Recognition of lactoylglutathione lyase by an antibody Fv: a study in successive replacements

The target is lactoylglutathione lyase (glyoxalase I) from Pseudoalteromonas, an enzyme that helps cells dispose of toxic methylglyoxal. The sequence studied may be one domain of it.

Target sequence: MQVDDIRAFVPSKNYQQSQAFYKAFGFELTSVSDTLCLCESGECGFFLQDFYQPQLANNLMLQLSVLDIDEVYSQLRRLNDFNVKYSDITQKPWGKEFSLWGPAGELWQIIEFI

The binder is an antibody Fv with a heavy chain (HC) and a light chain (LC), each numbered sequentially from its first residue.

Starting binder: VH: EVQLVQSGAEVKKPGASVKVSCKASGYTFTNYDVYWVRQAPGQGLEWIGEIDPSDGKTNFNEKFKSRATLTVDTSTSTAYLELSSLRSEDTAVYYCARDDFFDYWGQGTLVTVSS VL: DIQMTQSPSSLSASVGDRVTITCKASQNIGIALAWFQQKPGKAPKGLIYSAFALLSGVPSRFSGSGSGTDFTLTISSLQPEDFATYYCQQFFTYPYTFGQGTKVEIK

Modelled complex:
Amino acid sequence: MQVDDIRAFVPSKNYQQSQAFYKAFGFELTSVSDTLCLCESGECGFFLQDFYQPQLANNLMLQLSVLDIDEVYSQLRRLNDFNVKYSDITQKPWGKEFSLWGPAGELWQIIEFI
Amino acid sequence: EVQLVQSGAEVKKPGASVKVSCKASGYTFTNYDVYWVRQAPGQGLEWIGEIDPSDGKTNFNEKFKSRATLTVDTSTSTAYLELSSLRSEDTAVYYCARDDFFDYWGQGTLVTVSS
Amino acid sequence: DIQMTQSPSSLSASVGDRVTITCKASQNIGIALAWFQQKPGKAPKGLIYSAFALLSGVPSRFSGSGSGTDFTLTISSLQPEDFATYYCQQFFTYPYTFGQGTKVEIK
């Protein structure tokens, strides 16, 4: 089996709000349809969909591996009035990490590996 | 500063209705759901339902669906809970809260139902 | 509806004690569980979301664990400000439901 790519479908509760957040957070958004867009950073991406079930949104967990977690955390702290929540940065043996809940409650583990 | 300010205490007779207000400030009202929760004296918490101020969509605890109405007025950034056909077991403190994570809560509104 | 059952209903403890509170869901909820603290006459306050993740500003003496049906809140070294009632809540499916609460009292 040769695989070209794999992408998650991330739910939104308020699709436009989620689009605005991910754009402000640094993703490039490309519309696929009225209910689906591709969110990209470099060679990485995910789909954001106009679809919400709490069972999906509140159990989805994704990892975002970043090069400079302190810069990402500072950027996130400057974003206002988005429906998001985050933890403090925690030091681990494998690097630094924090949790980010996106606008629909989708959990991102933001990590900088050693 | 995010604030949720609720209307004052109410005393009602069985069979009446009550309407509790929750005025939001310090954030964009339409960006966050409003949740309603109640707590009977000395008891635990009970989720009543939620409303999305951007489009008025609601989700209810089935227990309340026939008697509860959730509305919003986006021009005043105010959410409302109306509970009809009141019974003595509806005596509780009623809270509004912002968002799925209940980050910010109103101060509570005591509703007493007694004959 | 998903029933959330907490244990114990109350406990007495001293400052410095390790306190453990459990919460059991009537069906698999994955990690869609939050923990709240409530002091008398006050609204509840969020502590832990997604079973294990502390909200910003919550002291590191609080920790959460579990997935599926069995969840635990732990306070590693109880402080005077931690005497309160603790609730779990599932946010897996509507209606969202709370446990009945666990009151933590001074011994």
């Amino acid at each position: 089996m040769q695989v070209d790519d794999i992408r998650a479908f991330v739910p939104s509760k308020n699709y436009q709000q989620s689009q605005a957040f991910y754009k402000a957070f640094g993703f490039e958004l490309t519309s696929v349809s009225d209910t689906l867009c591709l969110c990209e950073s470099g060679e990485c991406g995910f789909f954001l969909q106009d679809f919400y079930q709490p069972q999906l949104a509140n159990n989805l967990m994704l990892q975002l591996s970043v090069l400079d977690i302190d810069e990402v955390y500072s950027q996130l702290r400057r974003l206002n009035d988005f429906n998001v929540k985050y933890s403090d940065i925690t030091q681990k043996p494998w690097g630094k990490e924090f949790s980010l809940w996106g606008p629909a409650g989708e959990l991102w583990q933001i990590i900088e590996f050693i | 500063e995010v604030q949720l300010v609720q209307s004052g205490a109410e005393v009602k007779k069985p069979g009446a209705s009550v309407k509790v207000s929750c005025k939001a400030s310090g954030y964009t009202f339409t960006n966050y759901d409003v949740y309603w929760v109640r707590q009977a004296p000395g008891q635990g918490l009970e989720w009543i339902g939620e409303i999305d101020p951007s489009d008025g969509k609601t989700n209810f605890n089935e227990k309340f669906k026939s008697r509860a109405t959730l509305t919003v007025d986006t021009s005043t950034s105010t959410a409302y809970l109306e509970l009809s056909s009141l019974r003595s077991e509806d005596t509780a403190v009623y809270y509004c809260a912002r968002d799925d994570f209940f980050d910010y809560w109103g101060q509570g509104t005591l509703v007493t139902v007694s004959s | 509806d998903i029933q959330m059952t907490q244990s114990p209903s109350s406990l007495s403890a001293s400052v410095g004690d390790r306190v453990t509170i459990t919460c059991k869901a009537s069906q698999n909820i994955g990690i869609a569980l939050a923990w709240f603290q409530q002091k008398p006459g006050k609204a509840p306050k969020g502590l832990i979301y997604s079973a294990f993740a502390l909200l910003s500003g919550v002291p590191s003496r609080f920790s959460g664990s579990g997935s599926g049906t069995d969840f635990t809140l732990t306070i590693s070294s109880l402080q005077p400000e931690d005497f309160a009632t603790y609730y779990c809540q599932q946010f897996f499916t509507y209606p969202y439901t709370f446990g009945q609460g666990t009151k933590v009292e001074i011994k």

Every structure and every effect on binding described here is the output of computation; none has been measured in a laboratory.

The site is mixed in character. Two target lysines, K13 and K85, offer positive charge to the heavy chain, with Q17, D81, F82 and N83 close by. HC D33 and E50 form salt bridges with K13, and HC D103 forms one with K85. Near the middle lies the target's W101, bordered by HC F101 and by LC Y49, S50, A53 and L55. The light chain also covers a helical stretch, P54, Q55, N58 and N59, through its first and third loops, while LC F52 reaches M61 and L107. Each trial below modifies the template, the best design so far, and only a variant predicted to be better replaces it.

Trial 1 combines four replacements, HC D33F, E50R and D103R with LC Y94R. For this variant the predicted affinity shows a large loss, and the template stands. In the template the three acids pair with K13 and K85, and LC Y94 packs against P54. The variant has no reliable modelled pose, so its new contacts cannot be read. A likely reason is charge: the replacements remove acids that face lysines and add arginines. The four effects cannot be separated.

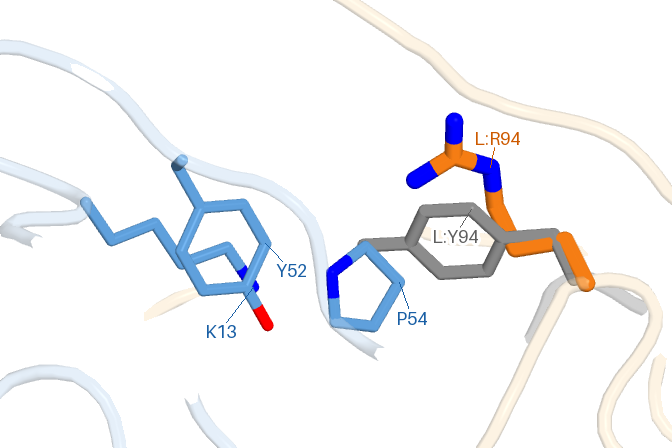
LC Y94R near K13, Y52 and P54 of the target (blue), with the new side chain (orange) laid onto the earlier design's pose beside the old one (gray). Throughout, dashed lines are the polar contacts of just the one model drawn; the description keeps to bonds found in a majority of the models.

Trial 2 pairs HC S54G with LC S56N. The variant is probably a neutral change by prediction, and the template stays. HC S54 only grazes N14, and glycine loses even that. LC N56 keeps its predecessor's packing on S87 and hydrogen bond to D88, and adds one to Y73. Meanwhile HC Y32 gives up its side-chain hydrogen bond to the backbone of F82. Gain and loss may simply offset each other.

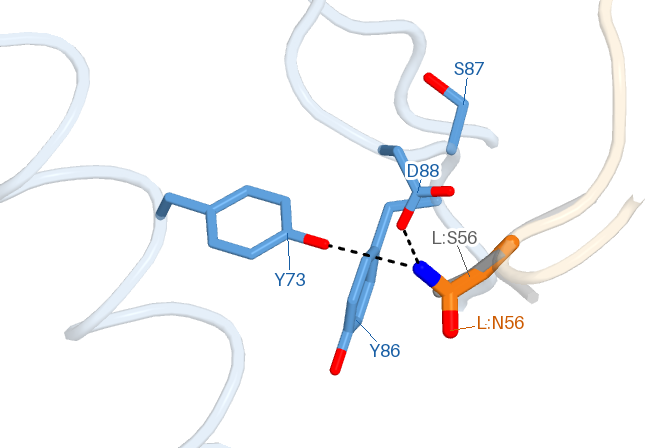
LC S56N beside Y73, Y86, S87 and D88.

Trial 3 modifies the binder through LC S50E and A53L, and its predicted affinity for the target falls steeply; the template is kept. Both original residues are small and lie against W101, S50 with a hydrogen bond as well. No dependable pose emerges for the variant. The inference is one of size: two longer side chains, one of them charged, may not fit where serine and alanine do.

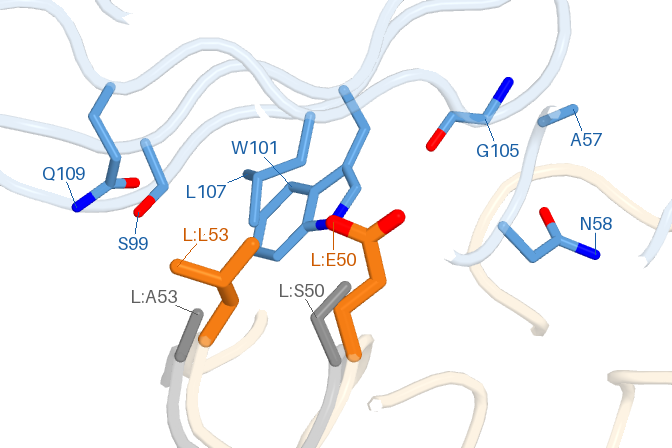
LC S50E and A53L, laid onto the earlier design's pose, with A57, N58, S99, W101, G105, L107 and Q109.

Trial 4 joins HC Y35E to LC F52L. Predicted affinity is at parity, and the template is unchanged. HC Y35 makes only slight contact with K13, and glutamate makes none that lasts. LC F52 packs on M61 and L107, whereas leucine loses both. Elsewhere the model gains hydrogen bonds from HC Y32 to the backbone of N83, from HC D100 to Y52, and between the backbones of LC S56 and Y86. These may compensate for the lost packing.

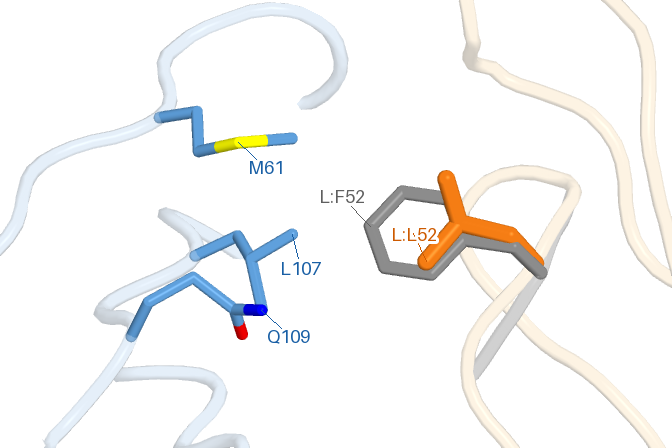
LC F52L with M61, L107 and Q109.

Trial 5 carries LC G30E and I31L. It is probably a much worse binder, according to the model, and is not adopted. LC E30 now packs on N59, which glycine merely grazes. LC L31 keeps the backbone hydrogen bond to N59 but not the packing. The backbone hydrogen bond from LC I29 to N59 and the one from HC Y32 to the backbone of F82 also disappear. Placing a large, charged side chain where there was none may disturb this loop, though I31L could equally be responsible.

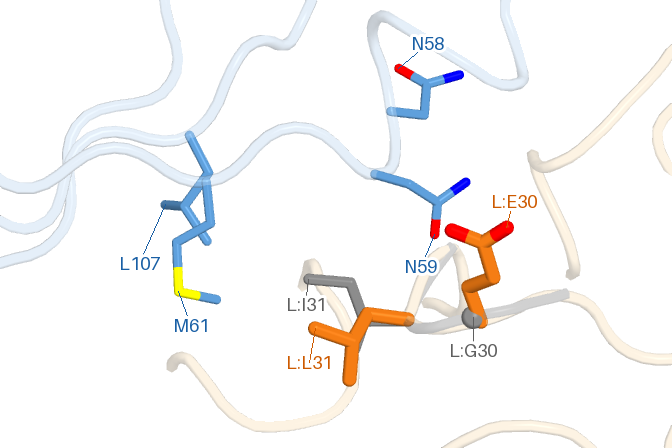
LC I31L and G30E with N58, N59, M61 and L107.

Trial 6 alters the third light-chain loop through T93N and Y96F, and predicted affinity for the target rises; this variant becomes the template. LC N93 preserves both the hydrogen bond to Q55 and the packing on it. LC Y96 only brushes Y52, P54 and N58, while F96 packs on P54. HC D99 gains a salt bridge with K13, and the backbones of LC S56 and Y86 bond. Against this, HC T28 and N31 lose their hydrogen bonds to D81. A less polar ring probably suits the proline, but the two replacements are not separated.

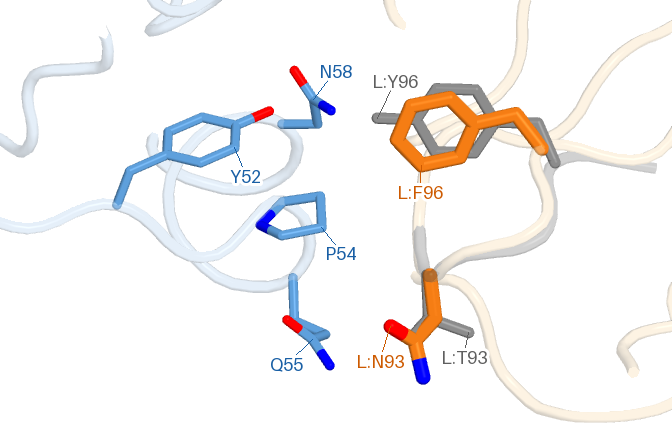
LC T93N and Y96F with Y52, P54, Q55 and N58.

Trial 7 sets HC F101P beside LC F92L. The predicted affinity shows a large loss, so the template remains. HC F101 packs on G105; LC F92 packs on Q55 and shares a backbone-to-backbone hydrogen bond with it. The variant yields no trustworthy pose. Both replacements remove an aromatic ring from the interface, which may be the cause, but neither can be blamed alone.

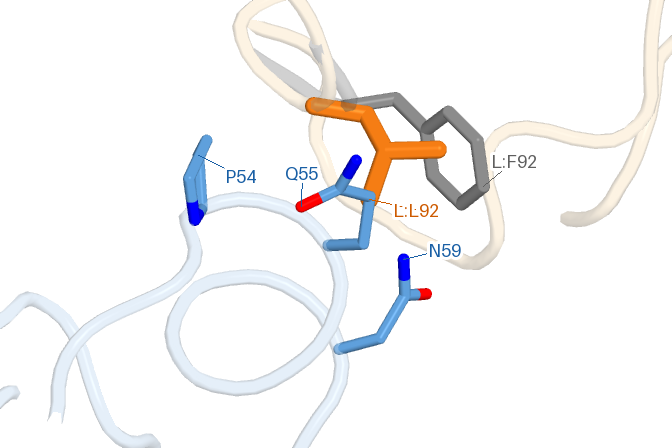
LC F92L, laid onto the earlier design's pose, with P54, Q55 and N59.

Trial 8 introduces LC S50L and L54Q. The variant is probably a far worse binder in the model's estimate, and the template holds. LC S50 contacts W101 by packing and a hydrogen bond, while L54 hardly meets S87. Again the pose is too uncertain to interpret. Bulk at position 50 is a plausible fault, since leucine, like the glutamate of trial 3, is much larger than serine.

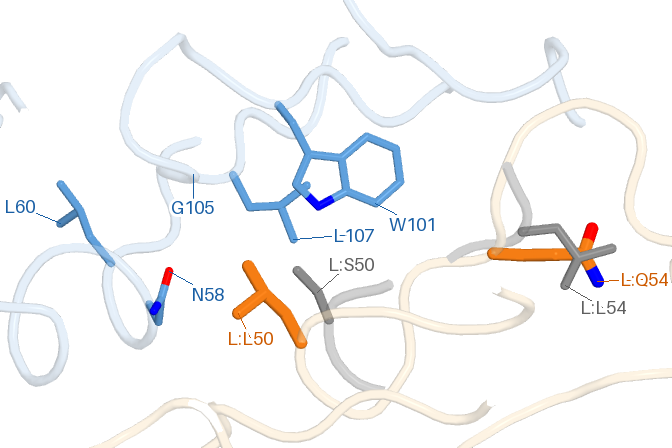
LC S50L and L54Q with N58, L60, W101, G105 and L107.

Trial 9 changes the binder through HC Y27H, Y32V and D33N and LC I31S, and predicted affinity falls sharply; the template is retained. HC H27 loses a faint contact with N83, and V32 loses the side-chain hydrogen bond to the backbone of F82. HC N33 barely reaches K13, where D33 forms a salt bridge. LC S31 loses both the packing on N59 and the backbone hydrogen bond to it. The lost charge pairing with K13 is a likely contributor, one among four.

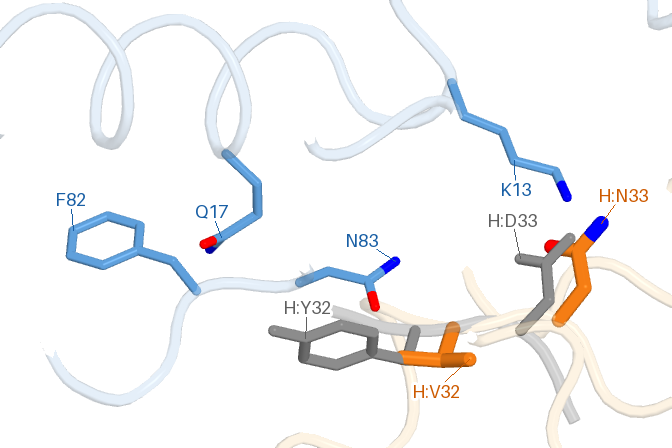
HC Y32V and D33N with K13, Q17, F82 and N83.

Trial 10 combines LC S50R with Y94F. Predicted affinity drops heavily, and the template stays. LC R50 abandons W101, yet its side chain forms hydrogen bonds to the backbones of A57, N58, L60 and G105 and packs on N58, N59 and L107. LC F94 still packs on P54. The richer set of contacts does not explain the loss; the cost of fitting a long, charged side chain may be hidden from it.

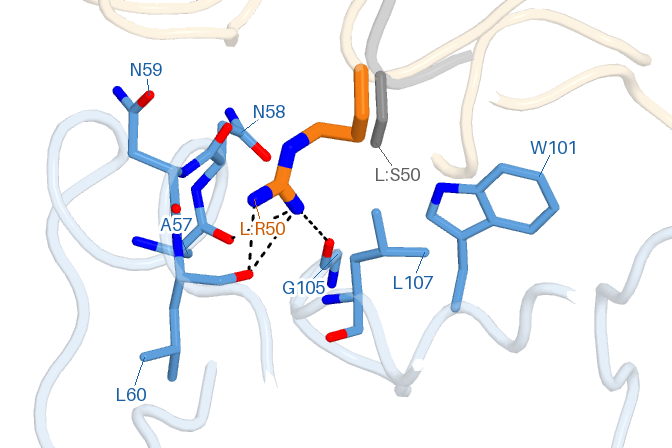
LC S50R with A57, N58, N59, L60, W101, G105 and L107.

Trial 11 places HC N31Y next to Y32D. The variant is probably a better binder by prediction, and it becomes the template. HC N31 packs on Q17, whereas Y31 packs on D81. HC Y32 bonds through its side chain to the backbone of F82; D32 instead packs on N83 and hydrogen bonds to it. New hydrogen bonds join HC T30 to Q17 through its backbone, and HC D52 and S54 to N14, while HC D99 loses its salt bridge with K13. A small polar acid seems well matched to N83, though the pair must share the credit.

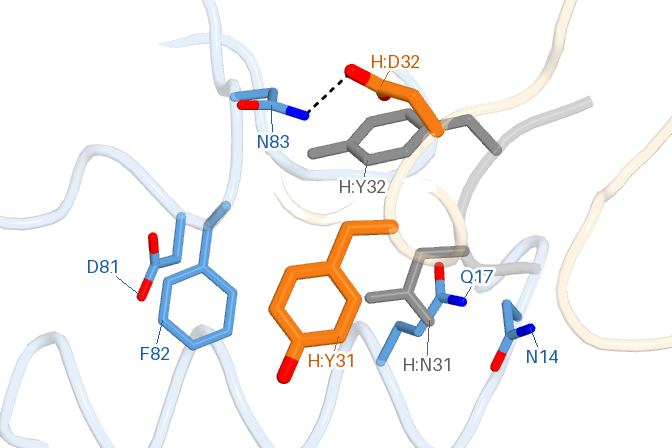
HC Y32D and N31Y with N14, Q17, D81, F82 and N83.

Trial 12 modifies the binder through LC L54F and Y94F, and its predicted affinity falls far; the template is kept. LC F54 grazes W101 as well as S87, and F94 retains the packing on P54. Elsewhere HC R98 comes close to K85, a like charge, and HC D52 loses its hydrogen bond to N14. These shifts look too modest to account for so large a drop.

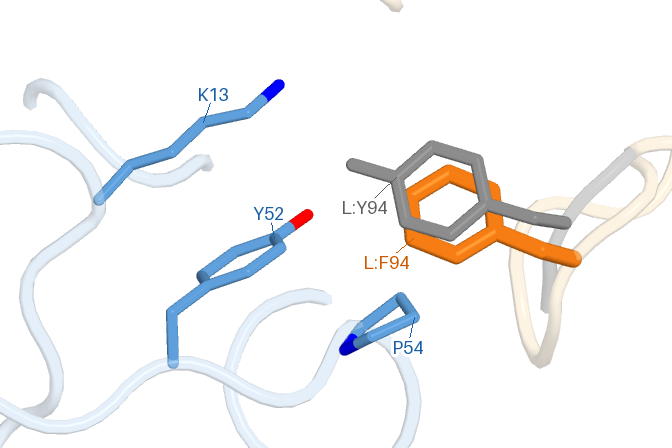
LC Y94F with K13, Y52 and P54.

Trial 13 brings together LC S50R and F92Q. The predicted affinity shows a large loss, and the template stands. LC R50 again leaves W101, bonding to N58 and to the backbone of G105 and packing on N58 and L107. LC Q92 keeps its predecessor's contacts with Q55 and adds a hydrogen bond to N59. LC I29 loses its backbone bond to N59, and HC D52 its bond to N14. As in trial 10, the new arginine contacts apparently do not repay the loss of the small serine at W101.

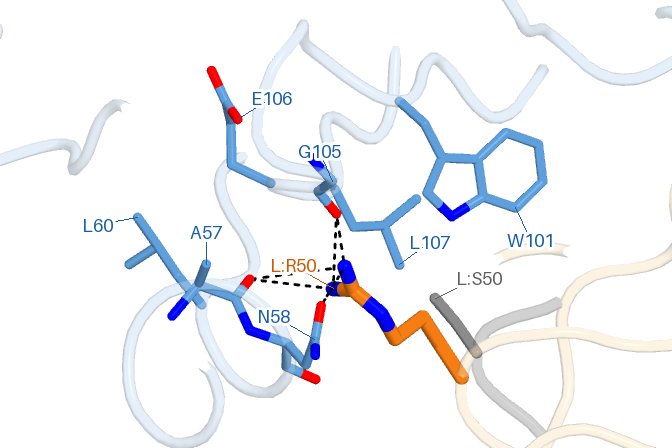
LC S50R with A57, N58, L60, W101, G105, E106 and L107.

Trial 14 makes four replacements, HC Y31Q with LC I29L, I31Q and A32S. This is probably a much worse binder, the model suggests, and it is set aside. HC Q31 still packs on D81, and LC L29 keeps the backbone hydrogen bond to N59. LC Q31 keeps its backbone bond but loses the packing on N59. LC S32 trades packing on N58 for side-chain hydrogen bonds to the backbone of N58 and to N59. Exchanging nonpolar for polar side chains here may cost more than the new bonds return.

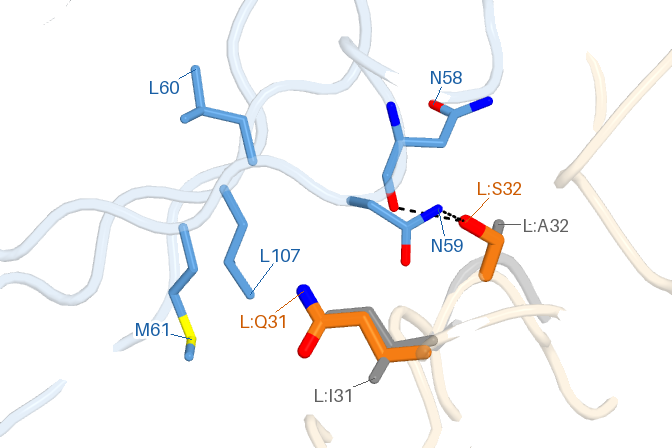
LC I31Q and A32S with N58, N59, L60, M61 and L107.

Trial 15 tests HC F101K with LC F92Y, and predicted affinity for the target falls, plainly but less drastically; the template remains. HC F101 packs on K85, and K101 packs on both K85 and W101. LC Y92 preserves every contact with Q55. HC D32 gains a salt bridge with K85, but HC D52 and R98 lose hydrogen bonds to N14 and N83. A second lysine beside K85 probably brings repulsion.

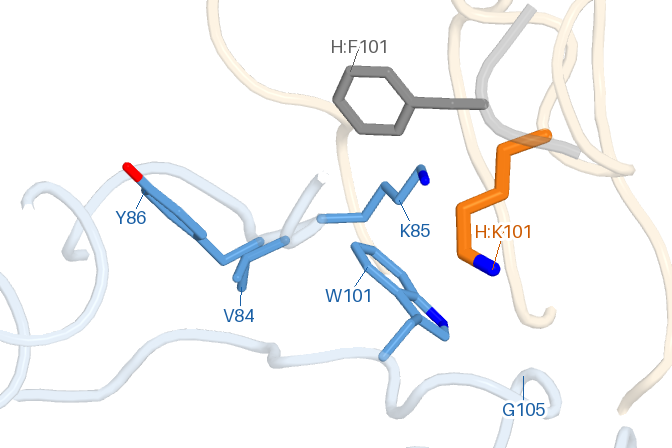
HC F101K with V84, K85, Y86, W101 and G105.

Trial 16 unites HC D100I, F101L and F102Q with LC A53V. Predicted affinity shows a gain, and the variant becomes the template. HC D100 has no lasting contact, while I100 packs on A104 and G105. HC L101 packs on W101 in addition to K85. HC 102 touches nothing steadily before or after. LC V53 extends A53's packing on W101 to S99. HC T28 and Y27 gain contacts around D81 and N83, while HC Y31, D52 and R98 each lose one. Added nonpolar contact is the likely benefit, shared among the replacements.

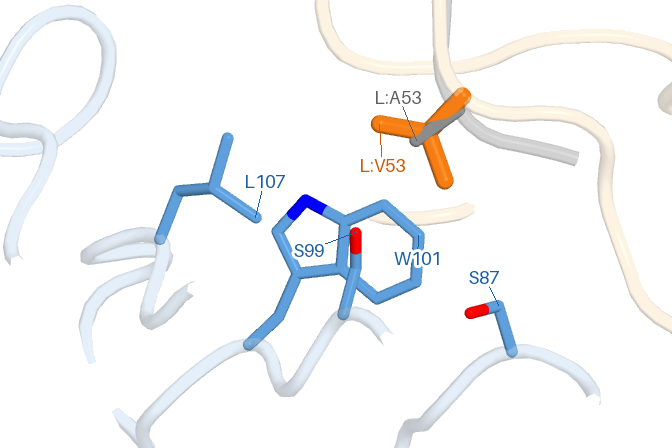
LC A53V with S87, S99, W101 and L107.

Trial 17 pairs HC R98W with LC I29N. The variant is probably a worse binder, as computed, and the template stays. HC R98 sits near the like charge of K85; W98 removes that conflict but only skims N83. LC N29 keeps the backbone hydrogen bond to N59. HC D32 loses its packing on N83. Relief from like charges might be expected to help, so the contacts do not clearly explain the decline.

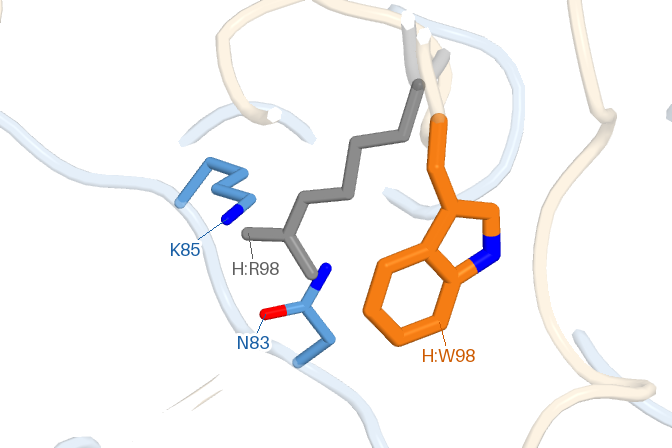
HC R98W with N83 and K85.

Trial 18 modifies the binder through HC D52N and LC I29T, and its predicted affinity holds steady; the template is unchanged. HC D52 touches N14 only lightly, and N52 loses that touch. LC T29 keeps the backbone hydrogen bond to N59. The backbone hydrogen bond to Q17 passes from HC T30 to Y31, which also packs on D81. The interface seems to exchange minor contacts of similar worth.

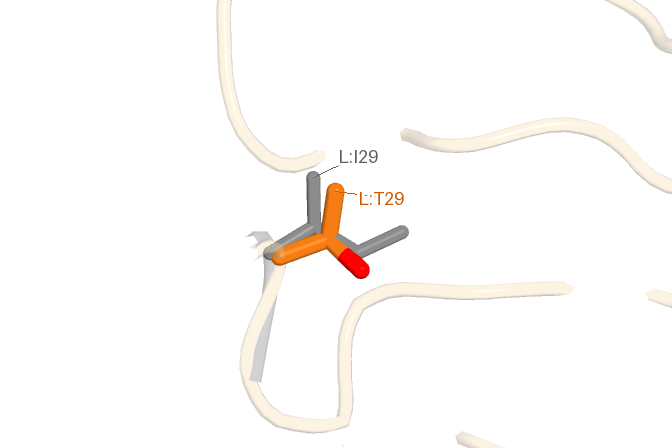
LC I29T, with no target residue close enough to be drawn.

The best design is therefore the variant of trial 16. It differs from the start by HC N31Y, Y32D, D100I, F101L and F102Q and LC A53V, T93N and Y96F, and it is predicted to bind far better than the starting design.

Final binder: VH: EVQLVQSGAEVKKPGASVKVSCKASGYTFTYDDVYWVRQAPGQGLEWIGEIDPSDGKTNFNEKFKSRATLTVDTSTSTAYLELSSLRSEDTAVYYCARDILQDYWGQGTLVTVSS VL: DIQMTQSPSSLSASVGDRVTITCKASQNIGIALAWFQQKPGKAPKGLIYSAFVLLSGVPSRFSGSGSGTDFTLTISSLQPEDFATYYCQQFFNYPFTFGQGTKVEIK

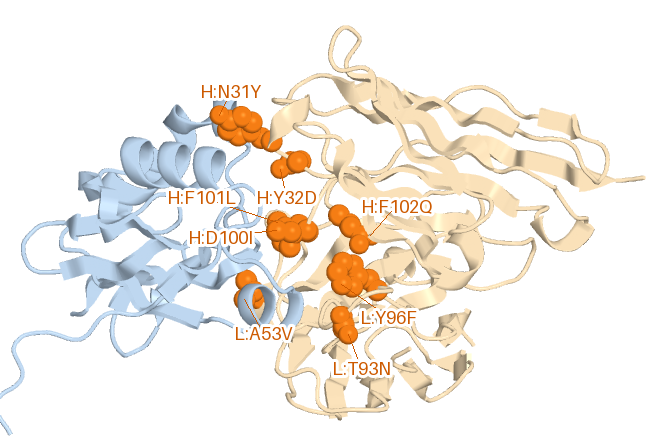
The whole final complex, target pale blue and binder pale orange, with the side chains that differ from the start as orange spheres.

What this target wants, so far as the predictions show, is acid near its lysines and small or nonpolar side chains around W101. HC D33 and E50 pair with K13, and variants that remove D33 fare far worse, though always in company. HC D32 serves N83 and K85 in the final model. At HC 100 and 101 the predictions favor isoleucine and leucine against A104, G105, K85 and W101; proline and lysine at 101 both appear in losing pairs.

LC S50 is best left small. Glutamate, leucine and arginine there all accompany large predicted losses, even when arginine finds new partners. Valine is accepted at LC 53, while leucine is tried only alongside S50E. On the helical stretch, LC I31 favors its nonpolar side chain over N59, LC N93 holds Q55, and LC Y94 and F96 pack on P54. LC F92 also merits keeping, since leucine, glutamine and tyrosine all occur in weaker variants, although none is tested alone.

Some positions appear more forgiving: HC 35, 52 and 54 and LC 52 and 56 each accept a replacement at predicted parity. The predictions advise against adding positive charge beside K13 or K85, bulk at LC 50, and polar replacements at LC 31. Because nearly every trial joins several replacements, these remain leanings, best tested one residue at a time.